Substitutions in a minibinder against a Knr4/Smi1-like protein

The target is a Knr4/Smi1-like domain-containing protein from Gammaproteobacteria.

Target sequence: MEEFEIKIPSDIQIADAQKKLGFRFPKEYVAFIKSGYDLGDAPLEALEIVDPPSYADIYEALESARKFYDLPAELLPICEDSSDYYCINDKGEVVFWSHNGITDEKWENVAIWRNHIVLEAGE

Starting binder sequence: SRELRRQIEERLQELLALIEEMIAAAERRGDAEALAALREQAAHLRRHGSIDSRRLRLSARRVFPDPKEWKRKMREVRPAAQELPRLQVLLRQ

Computed backbone of the complex, before any changes:
Amino acid sequence: MEEFEIKIPSDIQIADAQKKLGFRFPKEYVAFIKSGYDLGDAPLEALEIVDPPSYADIYEALESARKFYDLPAELLPICEDSSDYYCINDKGEVVFWSHNGITDEKWENVAIWRNHIVLEAGE
Amino acid sequence: SRELRRQIEERLQELLALIEEMIAAAERRGDAEALAALREQAAHLRRHGSIDSRRLRLSARRVFPDPKEWKRKMREVRPAAQELPRLQVLLRQ
């Protein structure tokens, strides 16, 4: 297993990503990106907006989720859990999209979601 | 397609083997709750050809208390867990 340092995007790169993805990033998601996608010890793959990514490419993941799992156009995946995704919606909430369908789980924003993930990992 | 079905079977067996390792670990630890959850995942995988990745990750946390080991095991799971449902979609097309 090869380890790479996480690339923290510049403000220009974040603006470019919003334009390319066609999605306005909530402030809590921008903060998450600037933290270096900090998920503590959780074994989850945050989707990275710079190319090439250290681990997981948001553009590739979005294309795959739409192609294979009919991900709704208003959802932007931000973190992979294998073939399932934590996504932000147009309200800035985080929802969980399973390859078996959407679930009822929802978090008010990315910050609350990130803290939940860190607590799940037992930190 | 015959090749897709073969690949699906291979990914299923890879995931089952990893879950069986976790079941053995749960048995050694005497963790009845983790054992029940992991057995449910294995049964669901055999019956329906899918897993609930989040539930598996959380069950694995109980049997691998060292976070480094937990991360490594879940990274071992990820390739087959990602590939299996993609192959199943391709087969249906």

All structures and effects described here come from computation, and none has been measured in an experiment.

The first design carries R86E in helix 4 of the binder, and it scores far below the starting sequence. R86 lies against target F68, whereas the variant cannot be placed reliably on the target, so its contacts are unknown. Arginine can rest along an aromatic ring, and a carboxylate is probably a poorer partner for both that ring and this generally acidic target. The substitution is dropped.

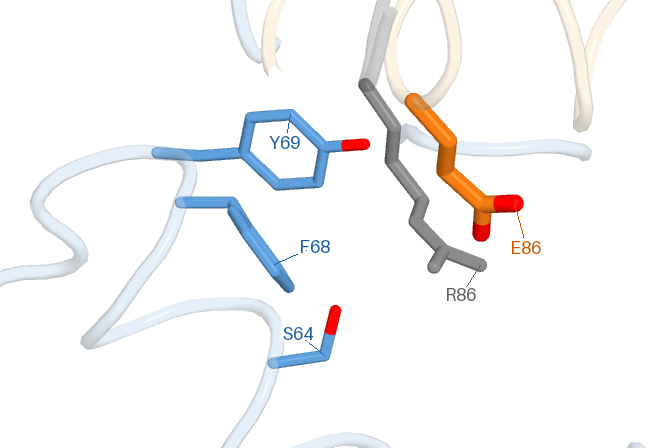
R86E near target S64, F68 and Y69, with the old side chain in gray, the new one in orange and target residues in blue. These views use one predicted model apiece and draw its polar contacts as dashes; the text follows the consensus of the predictions, so the two can differ.

P85A, at the neighboring position in helix 4, leaves predicted affinity about the same. Alanine touches target Y69 and H99 as proline does, so a small nonpolar side chain seems sufficient in this setting. Elsewhere, binder S53 gains a hydrogen bond to the target D81 backbone and contact with target D84, and binder R54 bonds to target Y86. Binder P67 and L90 meanwhile lose touch with target D41 and F68, respectively. The starting sequence remains the best design so far.

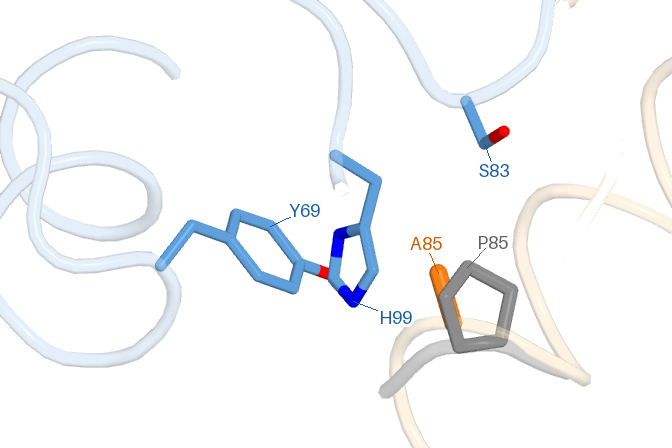
P85A beside target Y69, S83 and H99.

With P85S at the same site, computed binding goes down. Serine touches target Y69 and forms a hydrogen bond to it, but no longer reaches target H99. The shifts elsewhere match those seen with alanine, which points to the serine itself. The new bond probably does not repay the lost contact and the cost of taking a hydroxyl out of water. Proline stays.

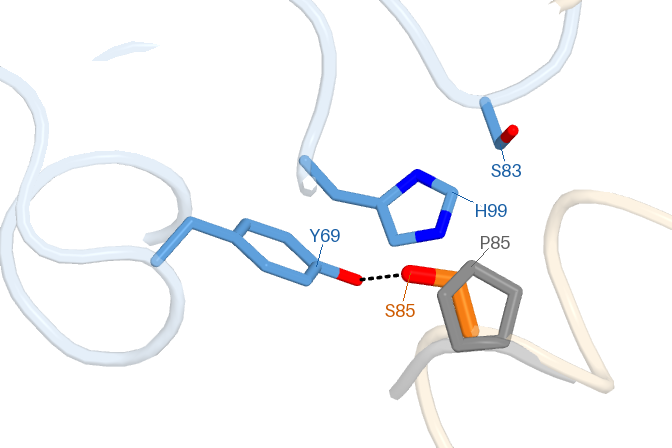
P85S with target Y69, S83 and H99.

The next design combines A37D, W70R and R86E, and it is predicted to destabilize the complex. Binder position 37, in helix 2, makes no lasting target contact as either residue. In helix 4, W70 rests on target A42, P43 and A121, while R70 only grazes that region. E86 keeps the contact with target F68 and adds a hydrogen bond to target S64, so glutamate can be accommodated here. Among other shifts, binder R54 loses its salt bridge to target E120. R86E is a plausible contributor given its result alone, but this design does not separate the substitutions, and it is set aside.

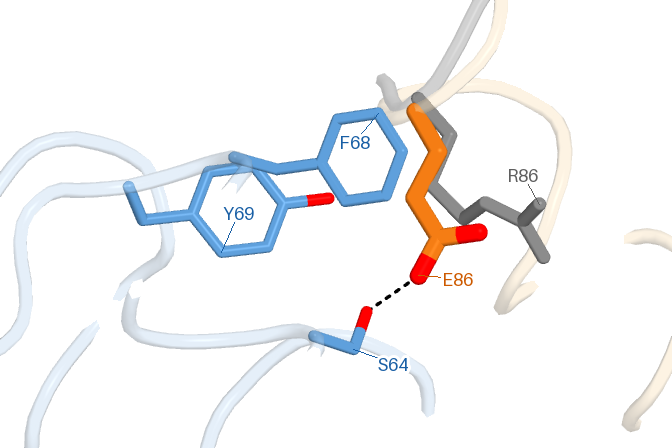
The R86E substitution of this combination, with target S64, F68 and Y69.

W70R, Q82N and P85A together, all in helix 4, give a far lower predicted affinity than the starting sequence. No dependable bound arrangement emerges. Originally, binder Q82 forms hydrogen bonds to target E80 and the backbone of target S82, and asparagine, shorter by one methylene, may fall short of them. P85A alone changes little, but the loss cannot be assigned to any one member of the set. The best design so far is unchanged.

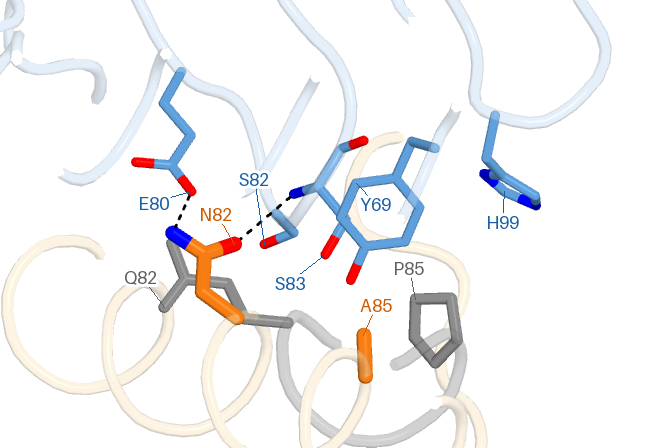
Q82N and P85A among target Y69, E80, S82, S83 and H99.

W70Y is expected to reduce affinity. Tryptophan spans target A42, P43 and A121, and tyrosine retains only P43, suggesting that the smaller ring covers less of the patch and offers little in return. Binder P67 also loses target D41, and binder Q82 loses its bond to the target S82 backbone. A new hydrogen bond from the backbone of binder R86 to target Y69 apparently does not compensate, and the substitution is not kept.

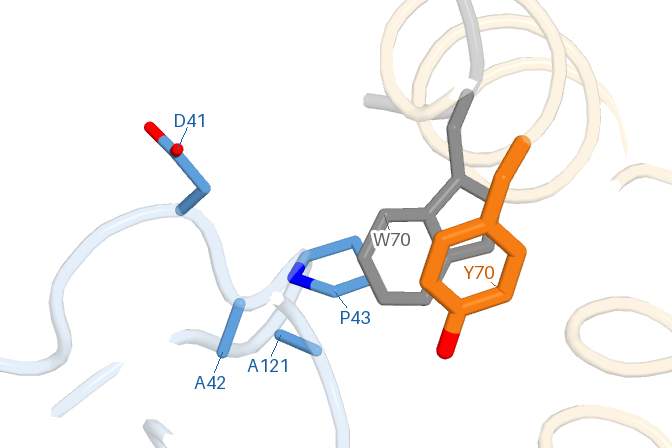
W70Y next to target D41, A42, P43 and A121.

The design with P67Y, early in helix 4, scores below the best design so far. Both residues touch target D41, and the only contact lost is the packing of binder R78 against target E45, so the contacts explain little. Proline often suits the beginning of a helix, and the bulky ring finds no additional partner. P67 is retained.

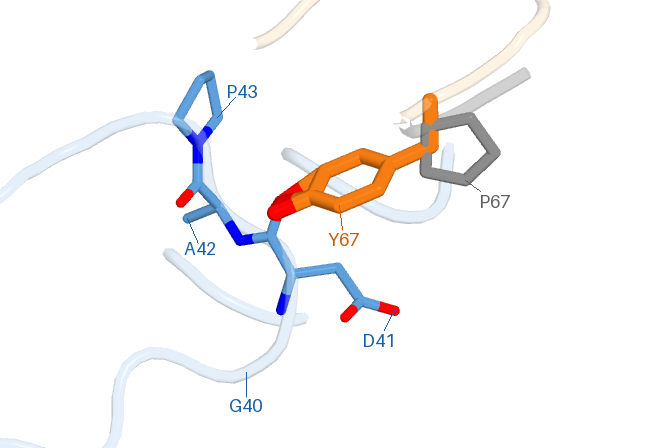
P67Y beside target G40, D41, A42 and P43.

Predicted affinity is also lower with K71I, a turn further along helix 4. Isoleucine keeps the contacts that lysine makes with target D41 and P43, and binder R54 even gains contacts with target Y86 and E105. The likely cost is the removal of a positive charge next to the acidic D41, which nonpolar contact cannot replace. Lysine stays.

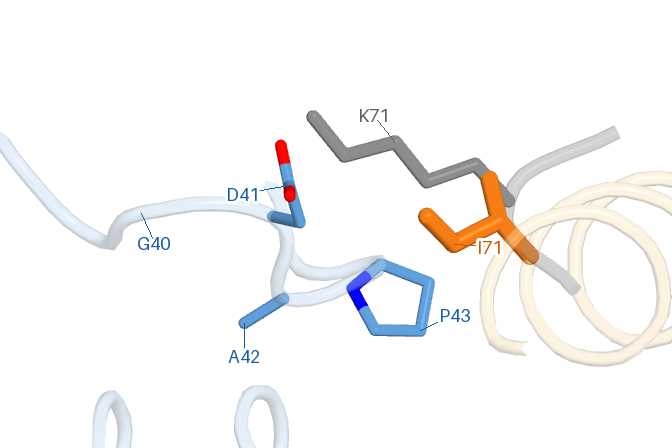
K71I against the target segment from G40 to P43.

R57D, in helix 3, is predicted to destabilize the complex greatly. Binder R57 forms salt bridges with target D81 and E120, donates a hydrogen bond to target Y86 and lies across target P43 and L44. The variant has no trustworthy placement. Aspartate is presumably too short to make these contacts, and it would bring a negative charge to a site flanked by carboxylates. The design is discarded.

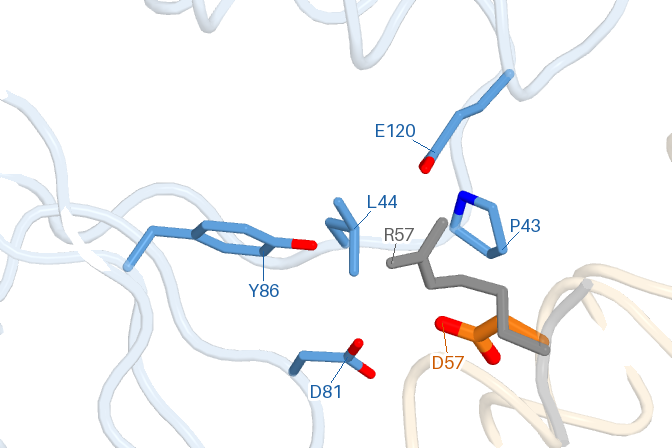
R57D laid onto the earlier design's pose, with target P43, L44, D81, Y86 and E120.

Computed binding goes down with K71H. Histidine still touches target D41 and P43 and adds a hydrogen bond to the D41 backbone. Binder P67 loses its contact with that same aspartate, while the backbone of binder R86 gains a bond to target Y69. Histidine is mostly uncharged at neutral pH, so this result and K71I both suggest that the charge of lysine matters here. K71 is kept.

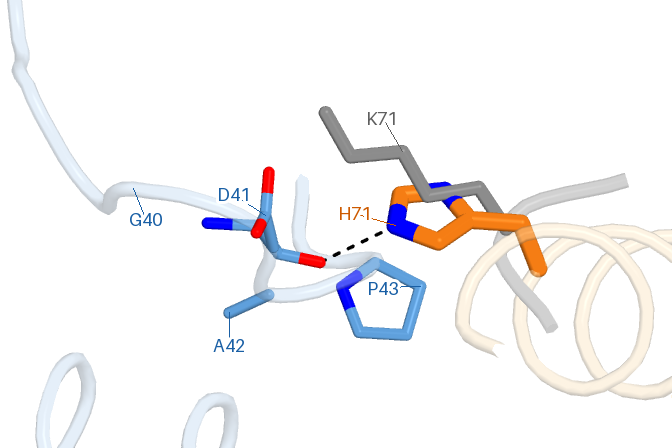
K71H with target G40, D41, A42 and P43.

M74F, in helix 4, scores below the starting sequence, which remains the best design so far. Methionine sits against target P43, while phenylalanine only brushes target P43 and S82. Binder Q82 loses its bond to the target S82 backbone, and binder P85 picks up contact with target S83. A flexible chain seems to follow this surface better than a rigid ring does.

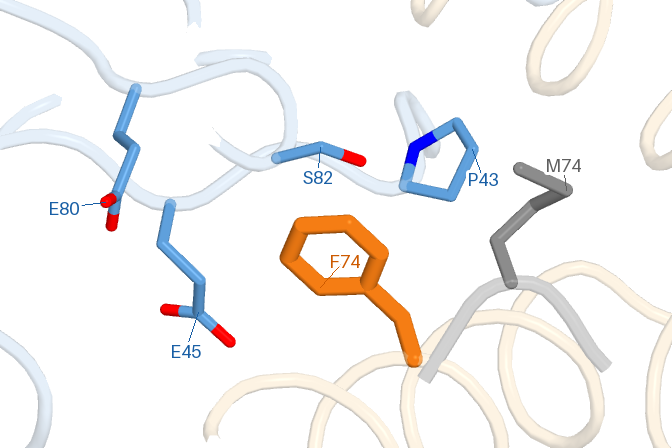
M74F among target P43, E45, E80 and S82.

W70R on its own is predicted to stabilize the complex. The local contacts do not account for this, since arginine trades the packing of tryptophan on target A42, P43 and A121 for glancing contact with target D41, P43 and A121. Elsewhere, binder R75 gains packing on target E45 and a hydrogen bond to target Y55, and binder R61 reaches target E123, while binder R54, R61 and Q82 each lose a polar interaction. Added positive charge near an acidic surface is a plausible cause, and it is something tyrosine cannot supply. The earlier combinations containing W70R therefore appear to suffer from their other substitutions. This becomes the best design so far.

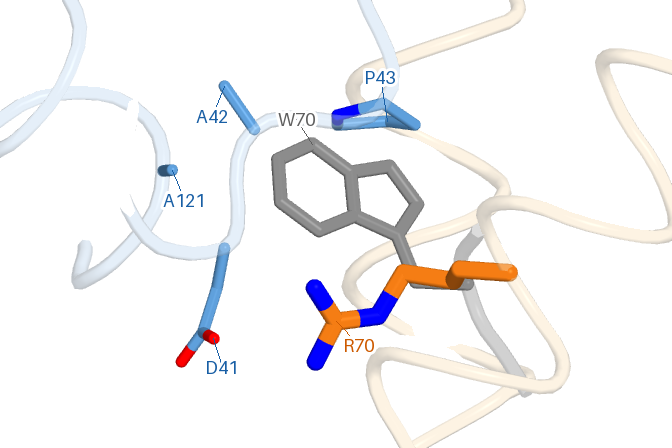
W70R beside target D41, A42, P43 and A121.

On the W70R background, the next design adds S53G, L58Y and R61N in helix 3, and predicted affinity is higher. Y58 keeps the contact that leucine makes with target E120 and adds a hydrogen bond to it, a natural pairing of hydroxyl and carboxylate. G53 only skims target D81 and S82, where serine rests on D81. N61 touches target P43, giving up the bond from arginine to the target E120 backbone and its contacts with target A121 and E123. In helix 4, R70 settles against target P43 and K71 engages target G40 and D41, while R75 loses target Y55. The tyrosine bond is an attractive explanation, but no substitution is tested alone. All three are carried forward.

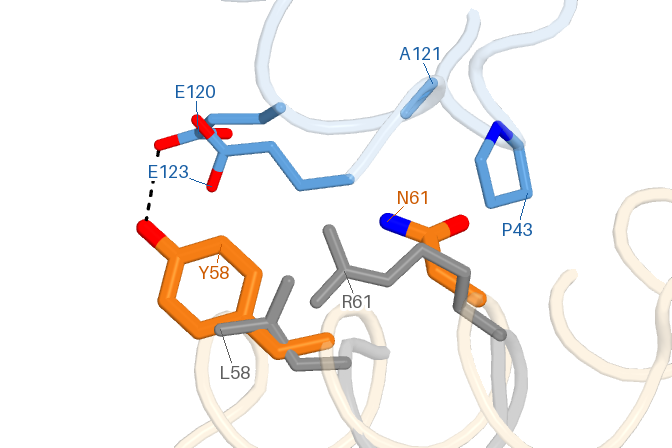
R61N and L58Y with target P43, E120, A121 and E123.

P67A scores about level with this new best design so far. Alanine touches target D41 as proline does. Binder R70 moves its hydrogen bond from the backbone of target A121 to that of target D41, and binder K71 and R78 gain contacts with target A42 and E45, respectively. Taken with P67Y, this suggests that small size matters more here than the proline ring, although the backgrounds differ. The substitution is not adopted.

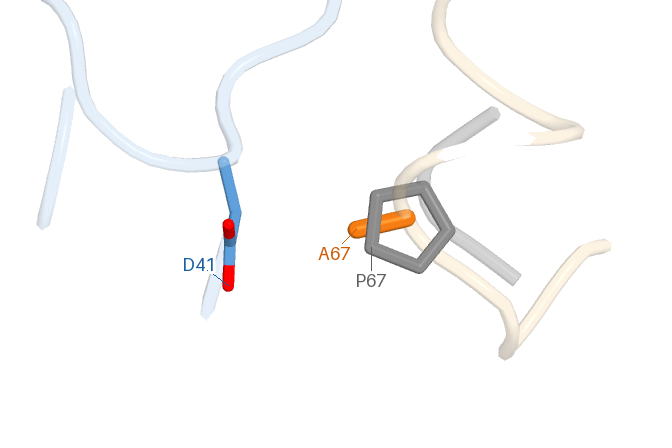
P67A next to target D41.

R75V, in helix 4, is expected to reduce affinity. Arginine forms a salt bridge with target E45, and the short, uncharged valine makes only faint contact with target E45 and Y55. Binder R70 loses its bond to the target A121 backbone, and binder K71 loses target G40 and D41. New bonds from binder R78 and Q82 to the target backbone do not appear to make up for the missing charge pair and these neighboring losses. R75 stays.

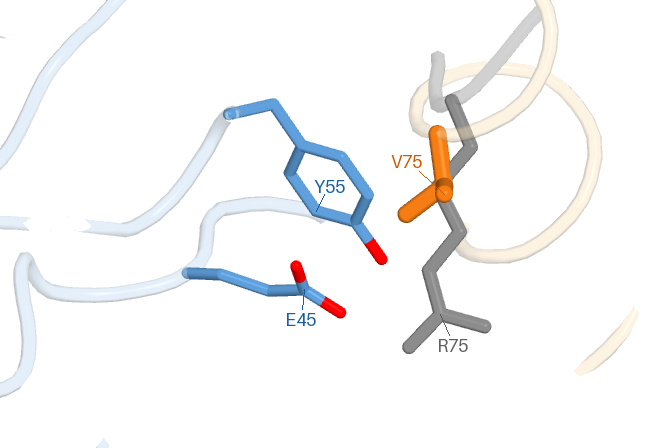
R75V with target E45 and Y55.

Computed binding goes down sharply when R54N in helix 3 is combined with Q82R and P85I in helix 4. N54 keeps contact with target F96 but loses target D81 and the salt bridge to target E105. R82 forms a salt bridge with target E80 and bonds to the target Y55 backbone, yet the backbone hydrogen bonds from binder positions 81 and 82 to target S83 disappear. I85 still touches target Y69 and H99. The lost charge pair or crowding by the larger helix 4 residues could be responsible, and the design cannot distinguish them. It is dropped, and it shows that a new salt bridge does not guarantee a better prediction.

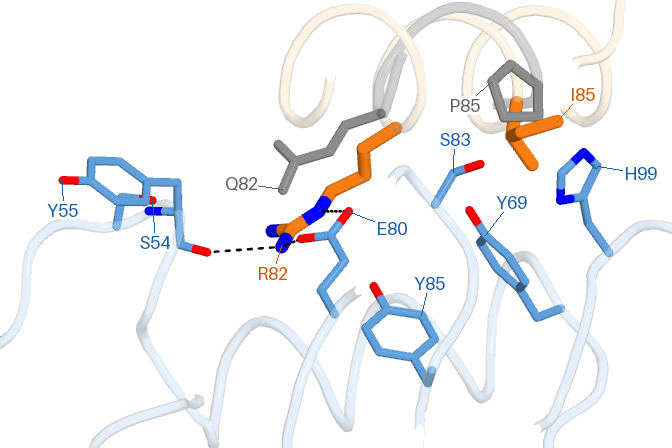
Q82R and P85I among target Y55, Y69, E80, S83 and H99.

S50K, in a binder loop just before helix 3, scores above the best design so far. Serine has no persistent target contact, and lysine only just reaches target N100. Binder R75 regains target Y55, while binder N61 loses target P43 and binder K71 loses target G40 and D41. These contacts offer no clear explanation, though longer-range attraction between the added positive charge and the acidic target may contribute. S50K is carried forward.

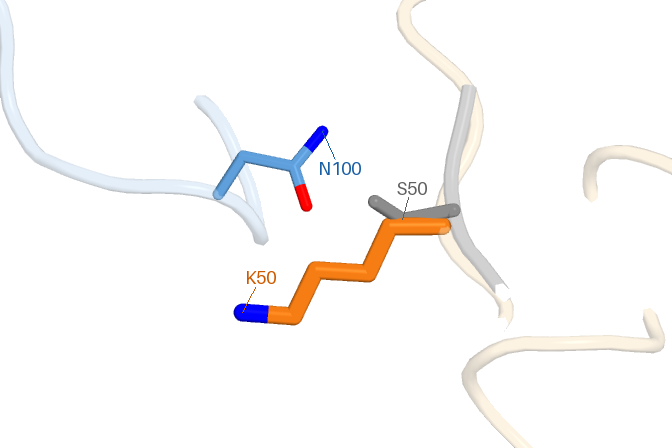
S50K near target N100.

P85A, now made on the design containing S50K, is predicted to destabilize the complex. This time alanine keeps target Y69 but loses target H99. Binder Q82 gains contact with target S83, and binder D52 is no longer close to the like-charged target D84, but neither change appears to compensate. As with P85S, the lower prediction accompanies the loss of target H99, and a substitution that is neutral in one background proves costly in another. Proline is retained.

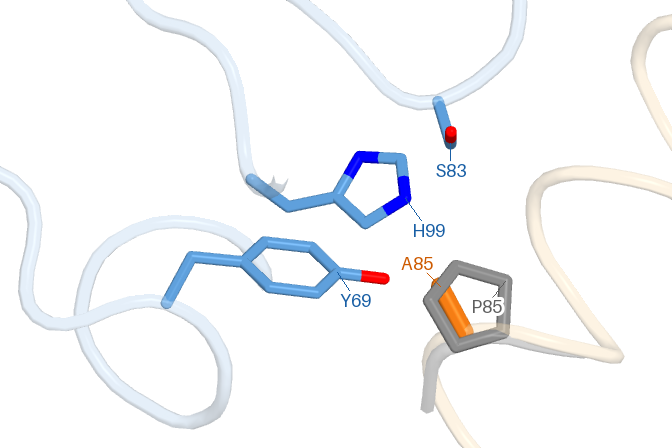
P85A in this later background, with target Y69, S83 and H99.

The best design overall carries S50K, S53G, L58Y, R61N and W70R. It scores far above the starting sequence, and its interface is modelled with confidence.

Final binder sequence: SRELRRQIEERLQELLALIEEMIAAAERRGDAEALAALREQAAHLRRHGKIDGRRLRYSANRVFPDPKERKRKMREVRPAAQELPRLQVLLRQ

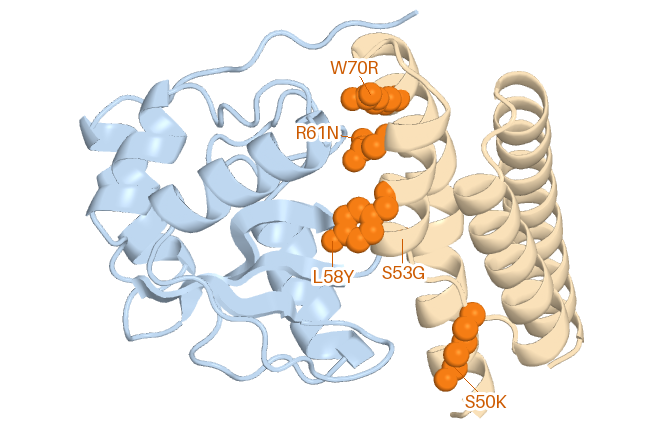
The whole final complex, with the target in pale blue, the binder in pale orange and the side chains that differ from the start as orange spheres.

The predictions favor a binder that meets this acidic target with long, positively charged side chains. In helix 3, they favor arginine at 57, bridging target D81 and E120 and bonding to target Y86. Binder R54 pairs with target E105 and binder Y58 bonds to target E120, although the evidence for both comes from combined substitutions, with Y58 favored together with G53 and N61. In helix 4, they favor arginine at 70 and lysine at 71 near the target loop from D41 to P43, and arginine at 75 against target E45. Binder R78 and Q82 hold target E80 in the final model, but neither is tested alone. Lysine at binder position 50 is favored despite making little direct contact.

At the nonpolar contacts, the predictions favor fit over bulk: flexible methionine at binder position 74 against target P43, a small residue at 67, and proline at 85 against target Y69 and H99. Binder R86, V89 and L90 cover target F68. The changes to avoid are acidic residues at binder positions 57 and 86, loss of the positive charge at 71 or 75, tyrosine at 67 or 70, phenylalanine at 74 and serine at 85. An added hydrogen bond or salt bridge is not expected to enhance affinity reliably when existing contacts are lost along with it.